Engineer: The target is a Sel1 repeat family protein from Sedimenticola: MKPNRKLFLAAALAALISTPLHADLEAGLEAYAKGDHAEAYRQYKQAAEAGDVDAFGKLAGMYLYGVGTEKDYSKSYIWFGMAQHGGDKYAEKFKLAASSAMTLDKVKKAEEILAGYIKRLEE

The starting binder is a nanobody, numbered sequentially rather than by an antibody scheme: QVQLVESGGGLVQPGGRLRLSCAASGFTIGRGIMQWYRQSPGTERELVAAIFSPGGATDYGDSVKGRFTISRDNAKTTVYLEMNSLKPEDTATYYCSALTWQGEYWGRGTQVTVSS

This is the structural model for those sequences.
């Protein structure tokens, strides 16, 4: 007896919704190890936006070096700042690396955005 | 998968010079921060020099500023430490380190001994 298409889709959606917090990060790490950088970026971005602190530095690095996405030093700076706040011991050096490639005006703007995000997390 | 192999250490008289090399594999040296650390027996590892990517900015420990120069050659996947005006207090095991956004990696070290 084959499963109903609606039941199969519902079970797949329920499994996706109930996926453990680190599943997107783990999928990203696997994609990266296989050299599928575009998929790694998509998975790291999903994990980071869902609040997985361990994905922040991974996503920030993708922006810093243009791996799986275009380089974006401002996004890199902000996501490394979020990682630093979350206890990532490597993030400070990479945040400085990103800022060394930015104008002072762009650094000031990125700091304002980062400060806003950190304030929301602390509330 | 990441491998770092230091070479160029040895015995040198005070005031001498050495060039250390760190050959990297399994890692794009333009996509991380390459560092030299040193450690003497009974002490903690201390930062000697770093070269940043992007931008190529460098940073040095206070005791080596003006005497040591870090550089990289991306085509050879190699990082260098040019050590001039060596002093007995520079005697240590020197370690190459790659700090990537995926993790931190260390070489086995190379011994530098500065003695008359």
């Amino acid at each position: 007896m084959k499963p109903n298409r609606k039941l199969f889709l519902a079970a797949a959606l329920a499994a996706l919704i109930s996926t453990p917090l680190h599943a997107d990060l783990e999928a990203g790490l696997e994609a990266y190890a296989k050299g599928d950088h575009a998929e790694a970026y998509r998975q790291y971005k999903q994990a980071a936006e869902a609040g997985d602190v361990d994905a922040f530095g991974k996503l920030a690095g993708m922006y810093l070096y243009g791996v799986g996405t275009e380089k974006d030093y401002s996004k890199s700076y902000i996501w490394f700042g979020m990682a630093q706040h979350g206890g990532d011991k490597y993030a400070e050096k990479f945040k400085l690396a990103a800022s060394s490639a930015m104008t002072l005006d762009k650094v000031k703007k990125a700091e304002e955005i980062l400060a806003g995000y950190i304030k929301r997390l602390e509330e | 998968q990441v491998q770092l192999v230091e070479s160029g250490g040895g015995l040198v008289q005070p005031g001498g010079r050495l060039r250390l090399s760190c050959a990297a594999s399994g890692f794009t040296i333009g996509r991380g921060i390459m560092q030299w650390y040193r450690q003497s027996p009974g002490t903690e590892r201390e930062l000697v020099a770093a070269i940043f990517s992007p931008g190529g900015a460098t940073d040095y420990g206070d005791s080596v500023k003006g005497r040591f120069t870090i550089s990289r050659d991306n085509a050879k996947t190699t990082v260098y430490l040019e050590m001039n005006s060596l002093k007995p207090e520079d005697t240590a095991t020197y370690y190459c380190s790659a700090l990537t956004w995926q993790g931190e990696y260390w070489g086995r070290g190379t011994q530098v001994t500065v003695s008359s």

What does the site look like?

Analyst: It is mostly helical. Target Y32, Y65, Y90 and F94 offer aromatic surfaces, G61, L64 and A97 add small or aliphatic patches, and K58 and K93 carry positive charges on long hydrocarbon stems. All structures and binding effects here are computed, not measured.

Engineer: The first trial pairs S53R with P54E in the binder's CDR2. S53 has a backbone hydrogen bond with target Y65, and P54 rests against target L64, Y73 and A97. Is this variant a poorer binder than the parent sequence, our best design so far?

Analyst: Yes, it is predicted to be far poorer, and it has no reliable pose. Two charged side chains may suit this largely nonpolar patch badly, or the loop may need proline's rigidity.

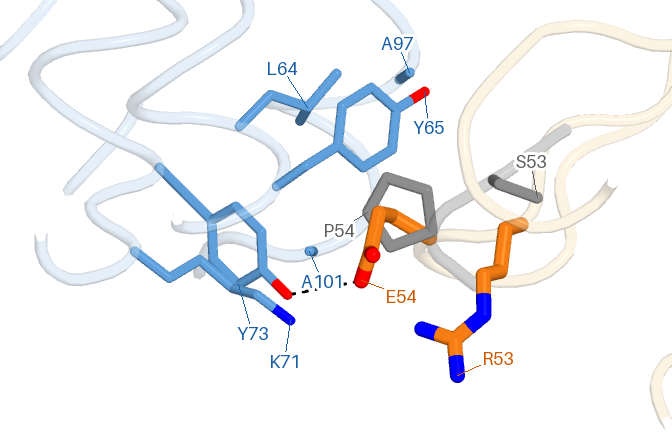
S53R and P54E near target L64, Y65, Y73 and A97, with old side chains gray, new ones orange and target residues blue. In every panel, a dashed line is a polar contact in that particular model; the text goes by what most predictions agree on, which may be fewer bonds.

Engineer: In CDR3, L99 lies against target Y90, K93 and F94. If L99E were the only difference from the parent sequence, would binding remain the same?

Analyst: No, predicted binding decreases, and the binder's placement becomes uncertain. Glutamate could in principle pair with the lysine, but burying a charge beside two aromatic rings probably costs more than that returns.

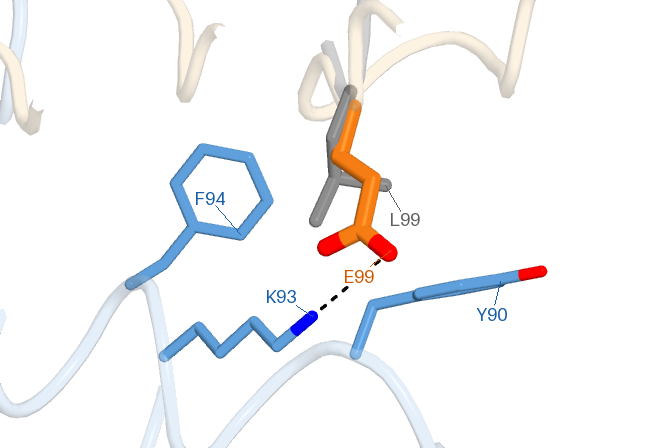
L99E beside target Y90, K93 and F94.

Engineer: G32, in CDR1, has a backbone hydrogen bond with target Y65, and P54 touches target L64, Y73 and A97. True or false: G32A with P54M would outperform the parent sequence.

Analyst: False, it is expected to underperform. No dependable pose emerges. Trading proline's ring for a flexible chain may loosen CDR2, but this trial cannot separate the mutations.

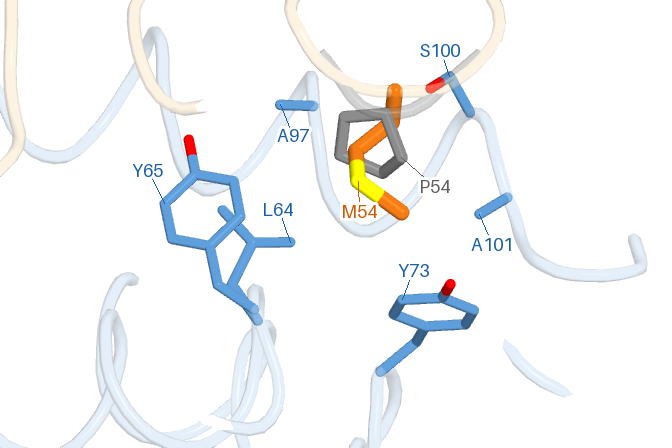
P54M near target L64, Y73 and A97.

Engineer: Next come S53M and Q102H. S53 has its backbone bond with target Y65, while Q102, in CDR3, leans on target Y32 and hydrogen-bonds to target K58. Is this variant a poorer binder?

Analyst: Yes, far poorer in the prediction. Histidine may lack glutamine's reach, or methionine may crowd CDR2, but there is no trustworthy pose to support either guess.

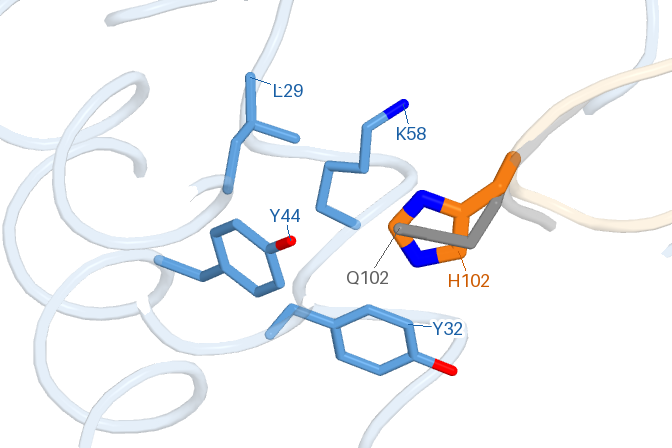
Q102H among target L29, Y32, Y44 and K58.

Engineer: G30, in CDR1, grazes target Y65, and L99 meets target Y90, K93 and F94. With G30F and L99I together, would binding remain the same?

Analyst: No, computed binding drops sharply, leaving the pose unresolved. A bulky ring could distort CDR1, and isoleucine, which branches closer to the backbone than leucine, could fit less well. Either might be responsible.

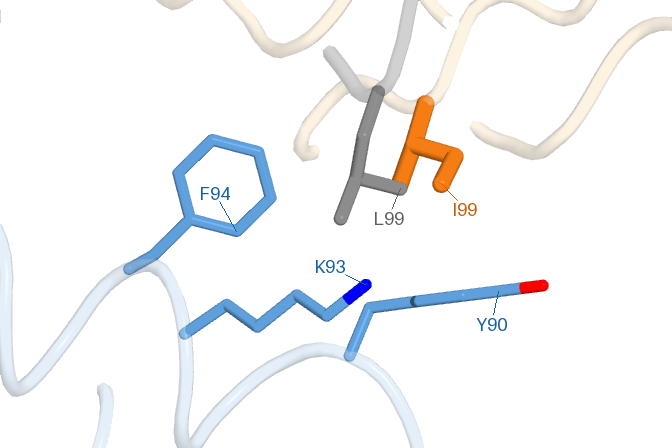
L99I beside target Y90, K93 and F94.

Engineer: T100, in CDR3, only brushes target F94. True or false: T100N would outperform the parent sequence.

Analyst: False, they are predicted to roughly tie, so threonine stays. Asparagine has the same marginal contact, which may explain the tolerance. Binder W101 loses its packing against target F94 at no evident cost.

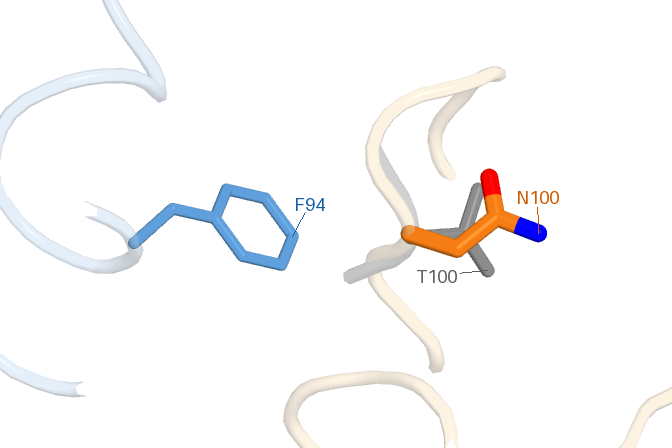
T100N near target F94.

Engineer: Q35, at the end of CDR1, hydrogen-bonds to target K93. Is the Q35M variant a poorer binder?

Analyst: Yes, it is modelled as poorer, with no settled pose. Methionine is similar in size but lacks the amide oxygen that can accept a hydrogen bond from lysine, so that bond probably matters.

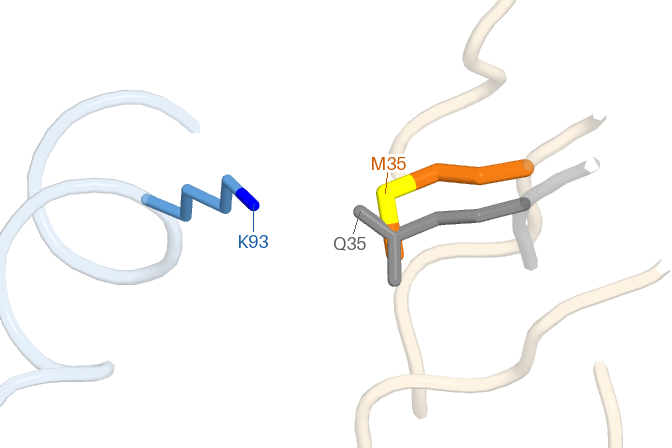
Q35M near target K93.

Engineer: W101, in CDR3, sits among target Y32, K58, G61, Y65 and F94. If W101F were the only difference, would binding remain the same?

Analyst: No, predicted binding increases, and W101F enters the parent sequence. The new ring gives up target F94, keeps the other partners and adds target M62. Binder Q102 also gains a hydrogen bond to target Y44. A glycine in a helix leaves a hollow, and the smaller ring may settle more neatly into the one at target G61.

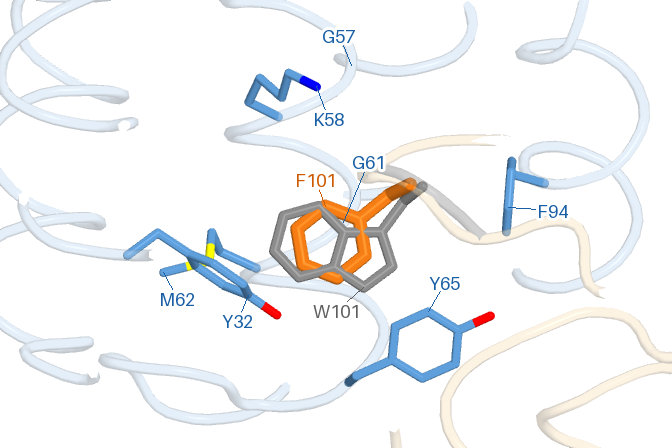
W101F among target Y32, K58, G61, M62, Y65 and F94.

Engineer: G55, in CDR2, makes only glancing contact with target S100. True or false: G55T would outperform the parent sequence.

Analyst: False, it is predicted to underperform. Threonine hydrogen-bonds to target S100 and touches target A101, but binder P54 comes off target A97. The additions may not repay the disturbance to a turn that suits glycine.

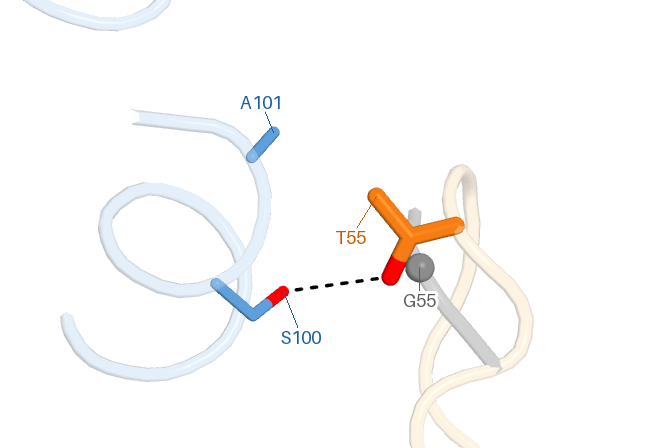
G55T beside target S100 and A101.

Engineer: F52, also in CDR2, rests on target A97. Is the F52Y variant a poorer binder?

Analyst: No, it is predicted to be better, and F52Y is carried forward. Tyrosine keeps that contact and also lies against target K93. No new hydrogen bond appears, so the benefit plausibly comes from broader packing, with the hydroxyl tolerated near a charged residue.

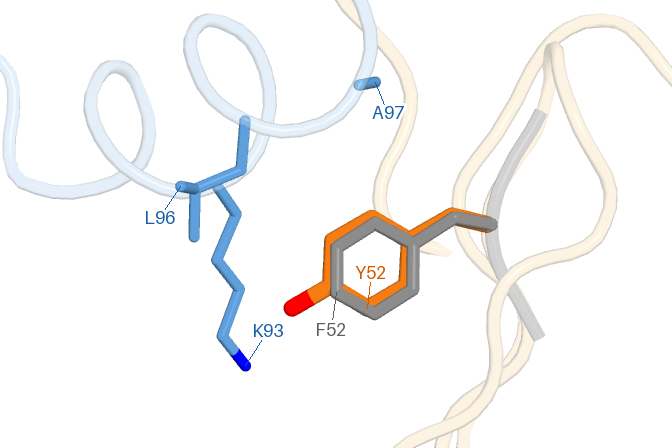
F52Y beside target K93, L96 and A97.

Engineer: L99 now contacts target Y90 and F94. With L99Q alone, would binding remain the same?

Analyst: No, it is expected to fall steeply. Glutamine loses target F94 and scarcely reaches target Y90. A polar amide seems a poor substitute for leucine against these rings.

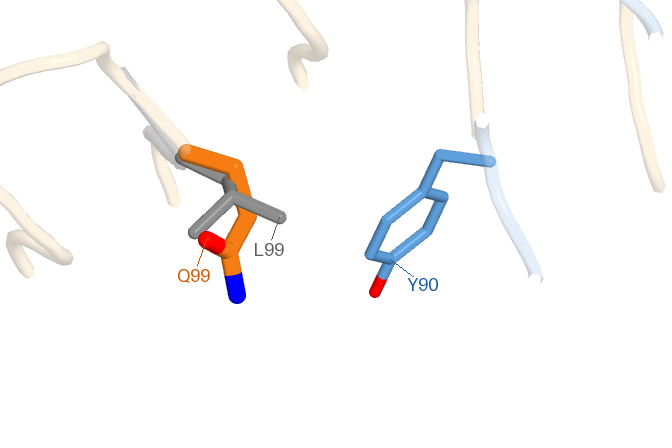
L99Q near target Y90, with the old binder laid onto the new pose.

Engineer: L99F replaces that same leucine against target Y90 and F94. True or false: it would outperform the parent sequence.

Analyst: False, its computed binding is much weaker. Phenylalanine retains only target Y90, and binder F101 loses target Y32, K58 and M62. The larger side chain probably displaces CDR3, so hydrophobicity alone appears insufficient.

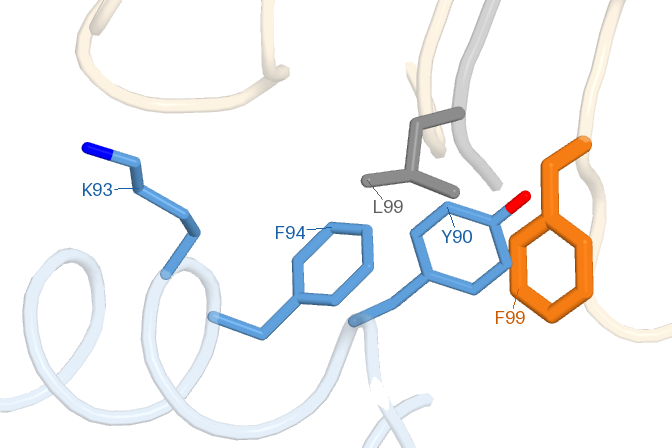
L99F beside target Y90, K93 and F94.

Engineer: Back to Q35 and its hydrogen bond with target K93. Is the Q35W variant a poorer binder?

Analyst: Yes, much poorer by prediction, and it cannot be placed with confidence. Tryptophan cannot accept that bond as glutamine does, and its bulk may add crowding.

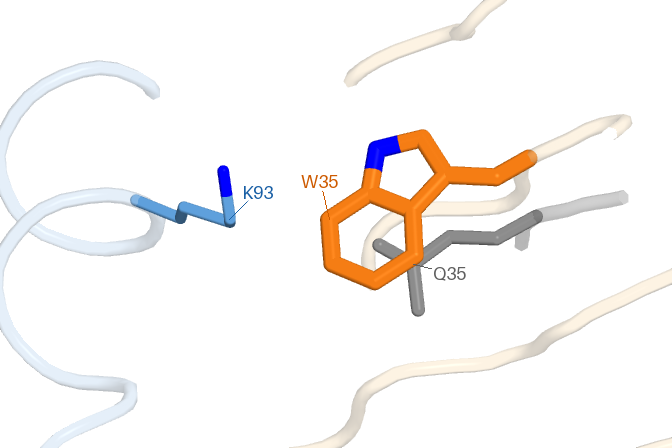
Q35W near target K93.

Engineer: L99 touches target Y90 and F94. F101 contacts target Y32, K58, G61, M62 and Y65, with a backbone hydrogen bond to that lysine. With L99D and F101Y, would binding remain the same?

Analyst: No, predicted binding decreases greatly. D99 keeps both aromatic contacts and forms a salt bridge with target K93, while Y101 hydrogen-bonds to target Y32. However, Y101 loses target K58 and M62, and binder Q102 loses its bonds to target Y44 and K58. Polar groups must shed water to pair up, and the new bonds probably cannot cover both that cost and the lost contacts. Neither mutation can be singled out.

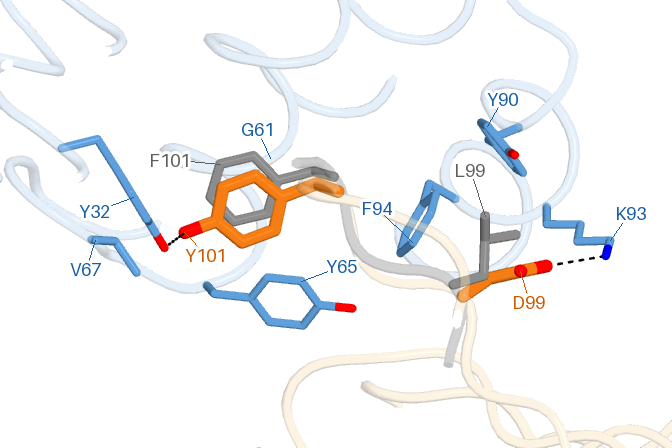
L99D and F101Y with target Y32, G61, Y65, Y90, K93 and F94.

Engineer: R31, in CDR1, lies against target Y65 and V67. Q102 touches target Y32, hydrogen-bonds to target Y44 and has a backbone bond with target K58. True or false: R31Q with Q102M would outperform the parent sequence.

Analyst: True, it is predicted to, and both are kept. Q31 holds target Y65 but lets go of V67. M102 packs against target Y32 and K58 without glutamine's hydrogen bonds, and binder F101 loses its backbone bond to that lysine. Methionine may suit the tyrosine ring and lysine stem, though the gain belongs to the pair.

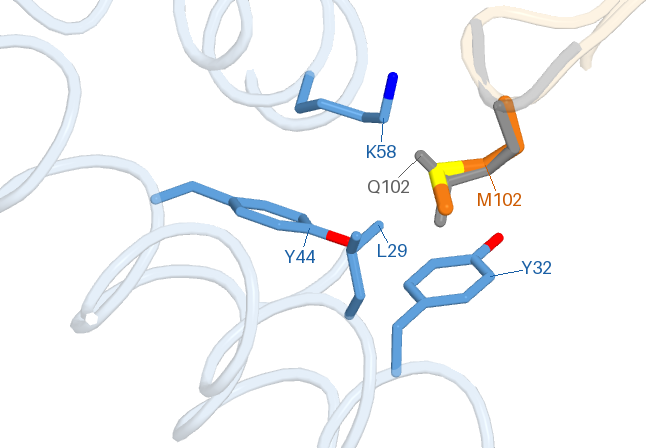
Q102M among target L29, Y32, Y44 and K58.

Engineer: In CDR1, I29 has no lasting target contact, and G32 now just skims target Y65. Is a variant with I29F and G32A a poorer binder?

Analyst: No, it is modelled as better and becomes the parent sequence. The contacts do not explain why: neither position gains any, and binder P54 loses target A97. The pair might stabilize the loop's shape. G32A also appeared in the weaker variant with P54M, so a pair's result need not describe each member.

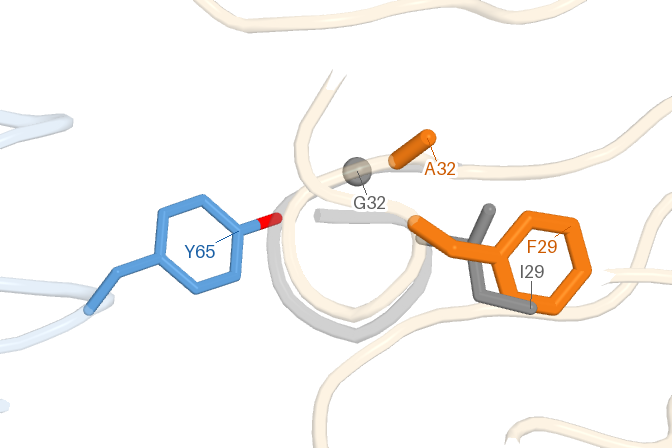
I29F and G32A, with target Y65.

Engineer: I33, in CDR1, contacts target K93 and F94. E104, in CDR3, both packs against and hydrogen-bonds to target Y90. With I33V and E104A, would binding remain the same?

Analyst: No, it is expected to decrease. Valine keeps target F94 but loses K93, and alanine touches target Y90 without the hydrogen bond. Each shortening removes an interaction, and either could account for the decline.

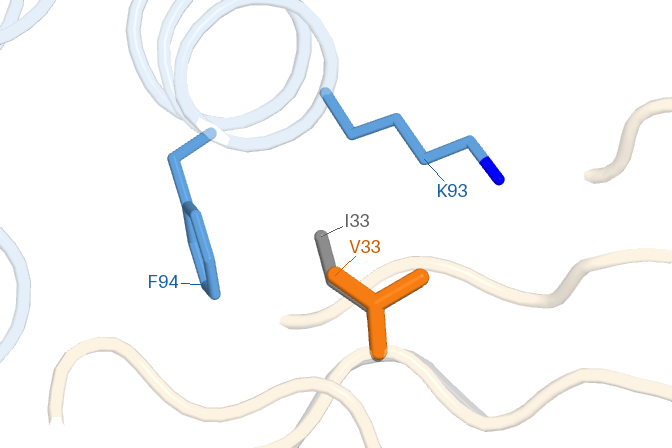
I33V beside target K93 and F94.

Engineer: F101 still sits among target Y32, K58, G61, M62 and Y65. True or false: F101H would outperform the parent sequence.

Analyst: False, it is predicted to underperform by a wide margin. Histidine keeps target Y32, G61 and Y65 but loses K58 and M62. Its ring is probably too small and polar for this hollow.

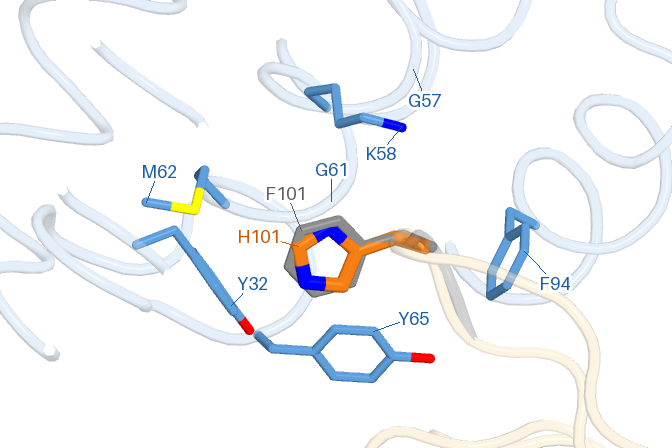
F101H among target Y32, K58, G61, M62 and Y65.

Engineer: I33 meets target K93 and F94, and Y52 meets target K93 and A97. Is a variant with I33P and Y52L a poorer binder?

Analyst: Yes, computed binding is far poorer, with no credible pose. Proline removes a backbone hydrogen-bond donor and may distort CDR1, while leucine lacks tyrosine's broad face. Their separate effects are unknown.

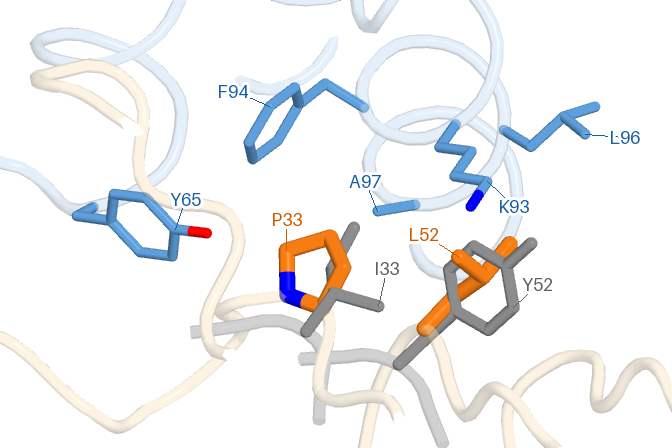
I33P and Y52L near target K93, F94 and A97.

Engineer: Which design comes out best overall?

Analyst: The one carrying I29F, R31Q, G32A, F52Y, W101F and Q102M. It has a confidently modelled interface and is predicted to bind far better than the start: QVQLVESGGGLVQPGGRLRLSCAASGFTFGQAIMQWYRQSPGTERELVAAIYSPGGATDYGDSVKGRFTISRDNAKTTVYLEMNSLKPEDTATYYCSALTFMGEYWGRGTQVTVSS

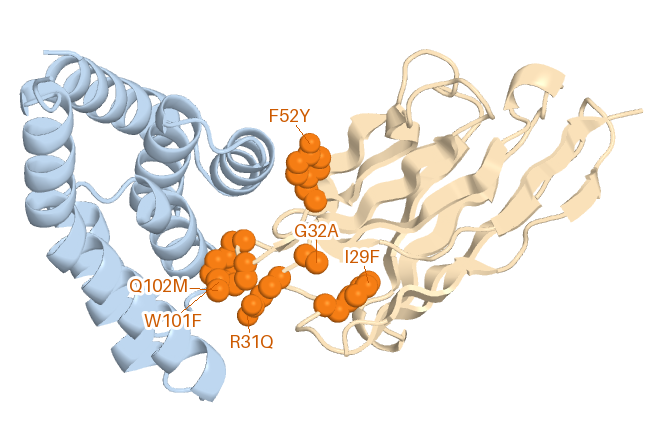
The final complex, with the target pale blue, the binder pale orange and side chains that differ from the start as orange spheres.

Engineer: So what does this target want from a binder?

Analyst: The predictions favor closely fitted nonpolar side chains in CDR3. Leucine at 99, against target Y90, K93 and F94, beats glutamate, glutamine and phenylalanine. Phenylalanine at 101, over target G61 and M62, beats tryptophan and histidine. Methionine at 102, against target Y32 and K58, is favored together with glutamine at 31.

Around target K93, they favor glutamine at 35 for hydrogen bonding and tyrosine at 52 for packing. Evidence from paired mutations also supports binder F29 with A32, and keeping I33, S53, P54 and E104, which together contact target L64, Y65, Y90, K93 and F94.

They argue against charge or extra bulk at binder position 99, hydrophobic replacements at 35 and threonine at 55. The variants that gain a hydrogen bond or salt bridge at a mutated residue while losing established packing are predicted to bind less well.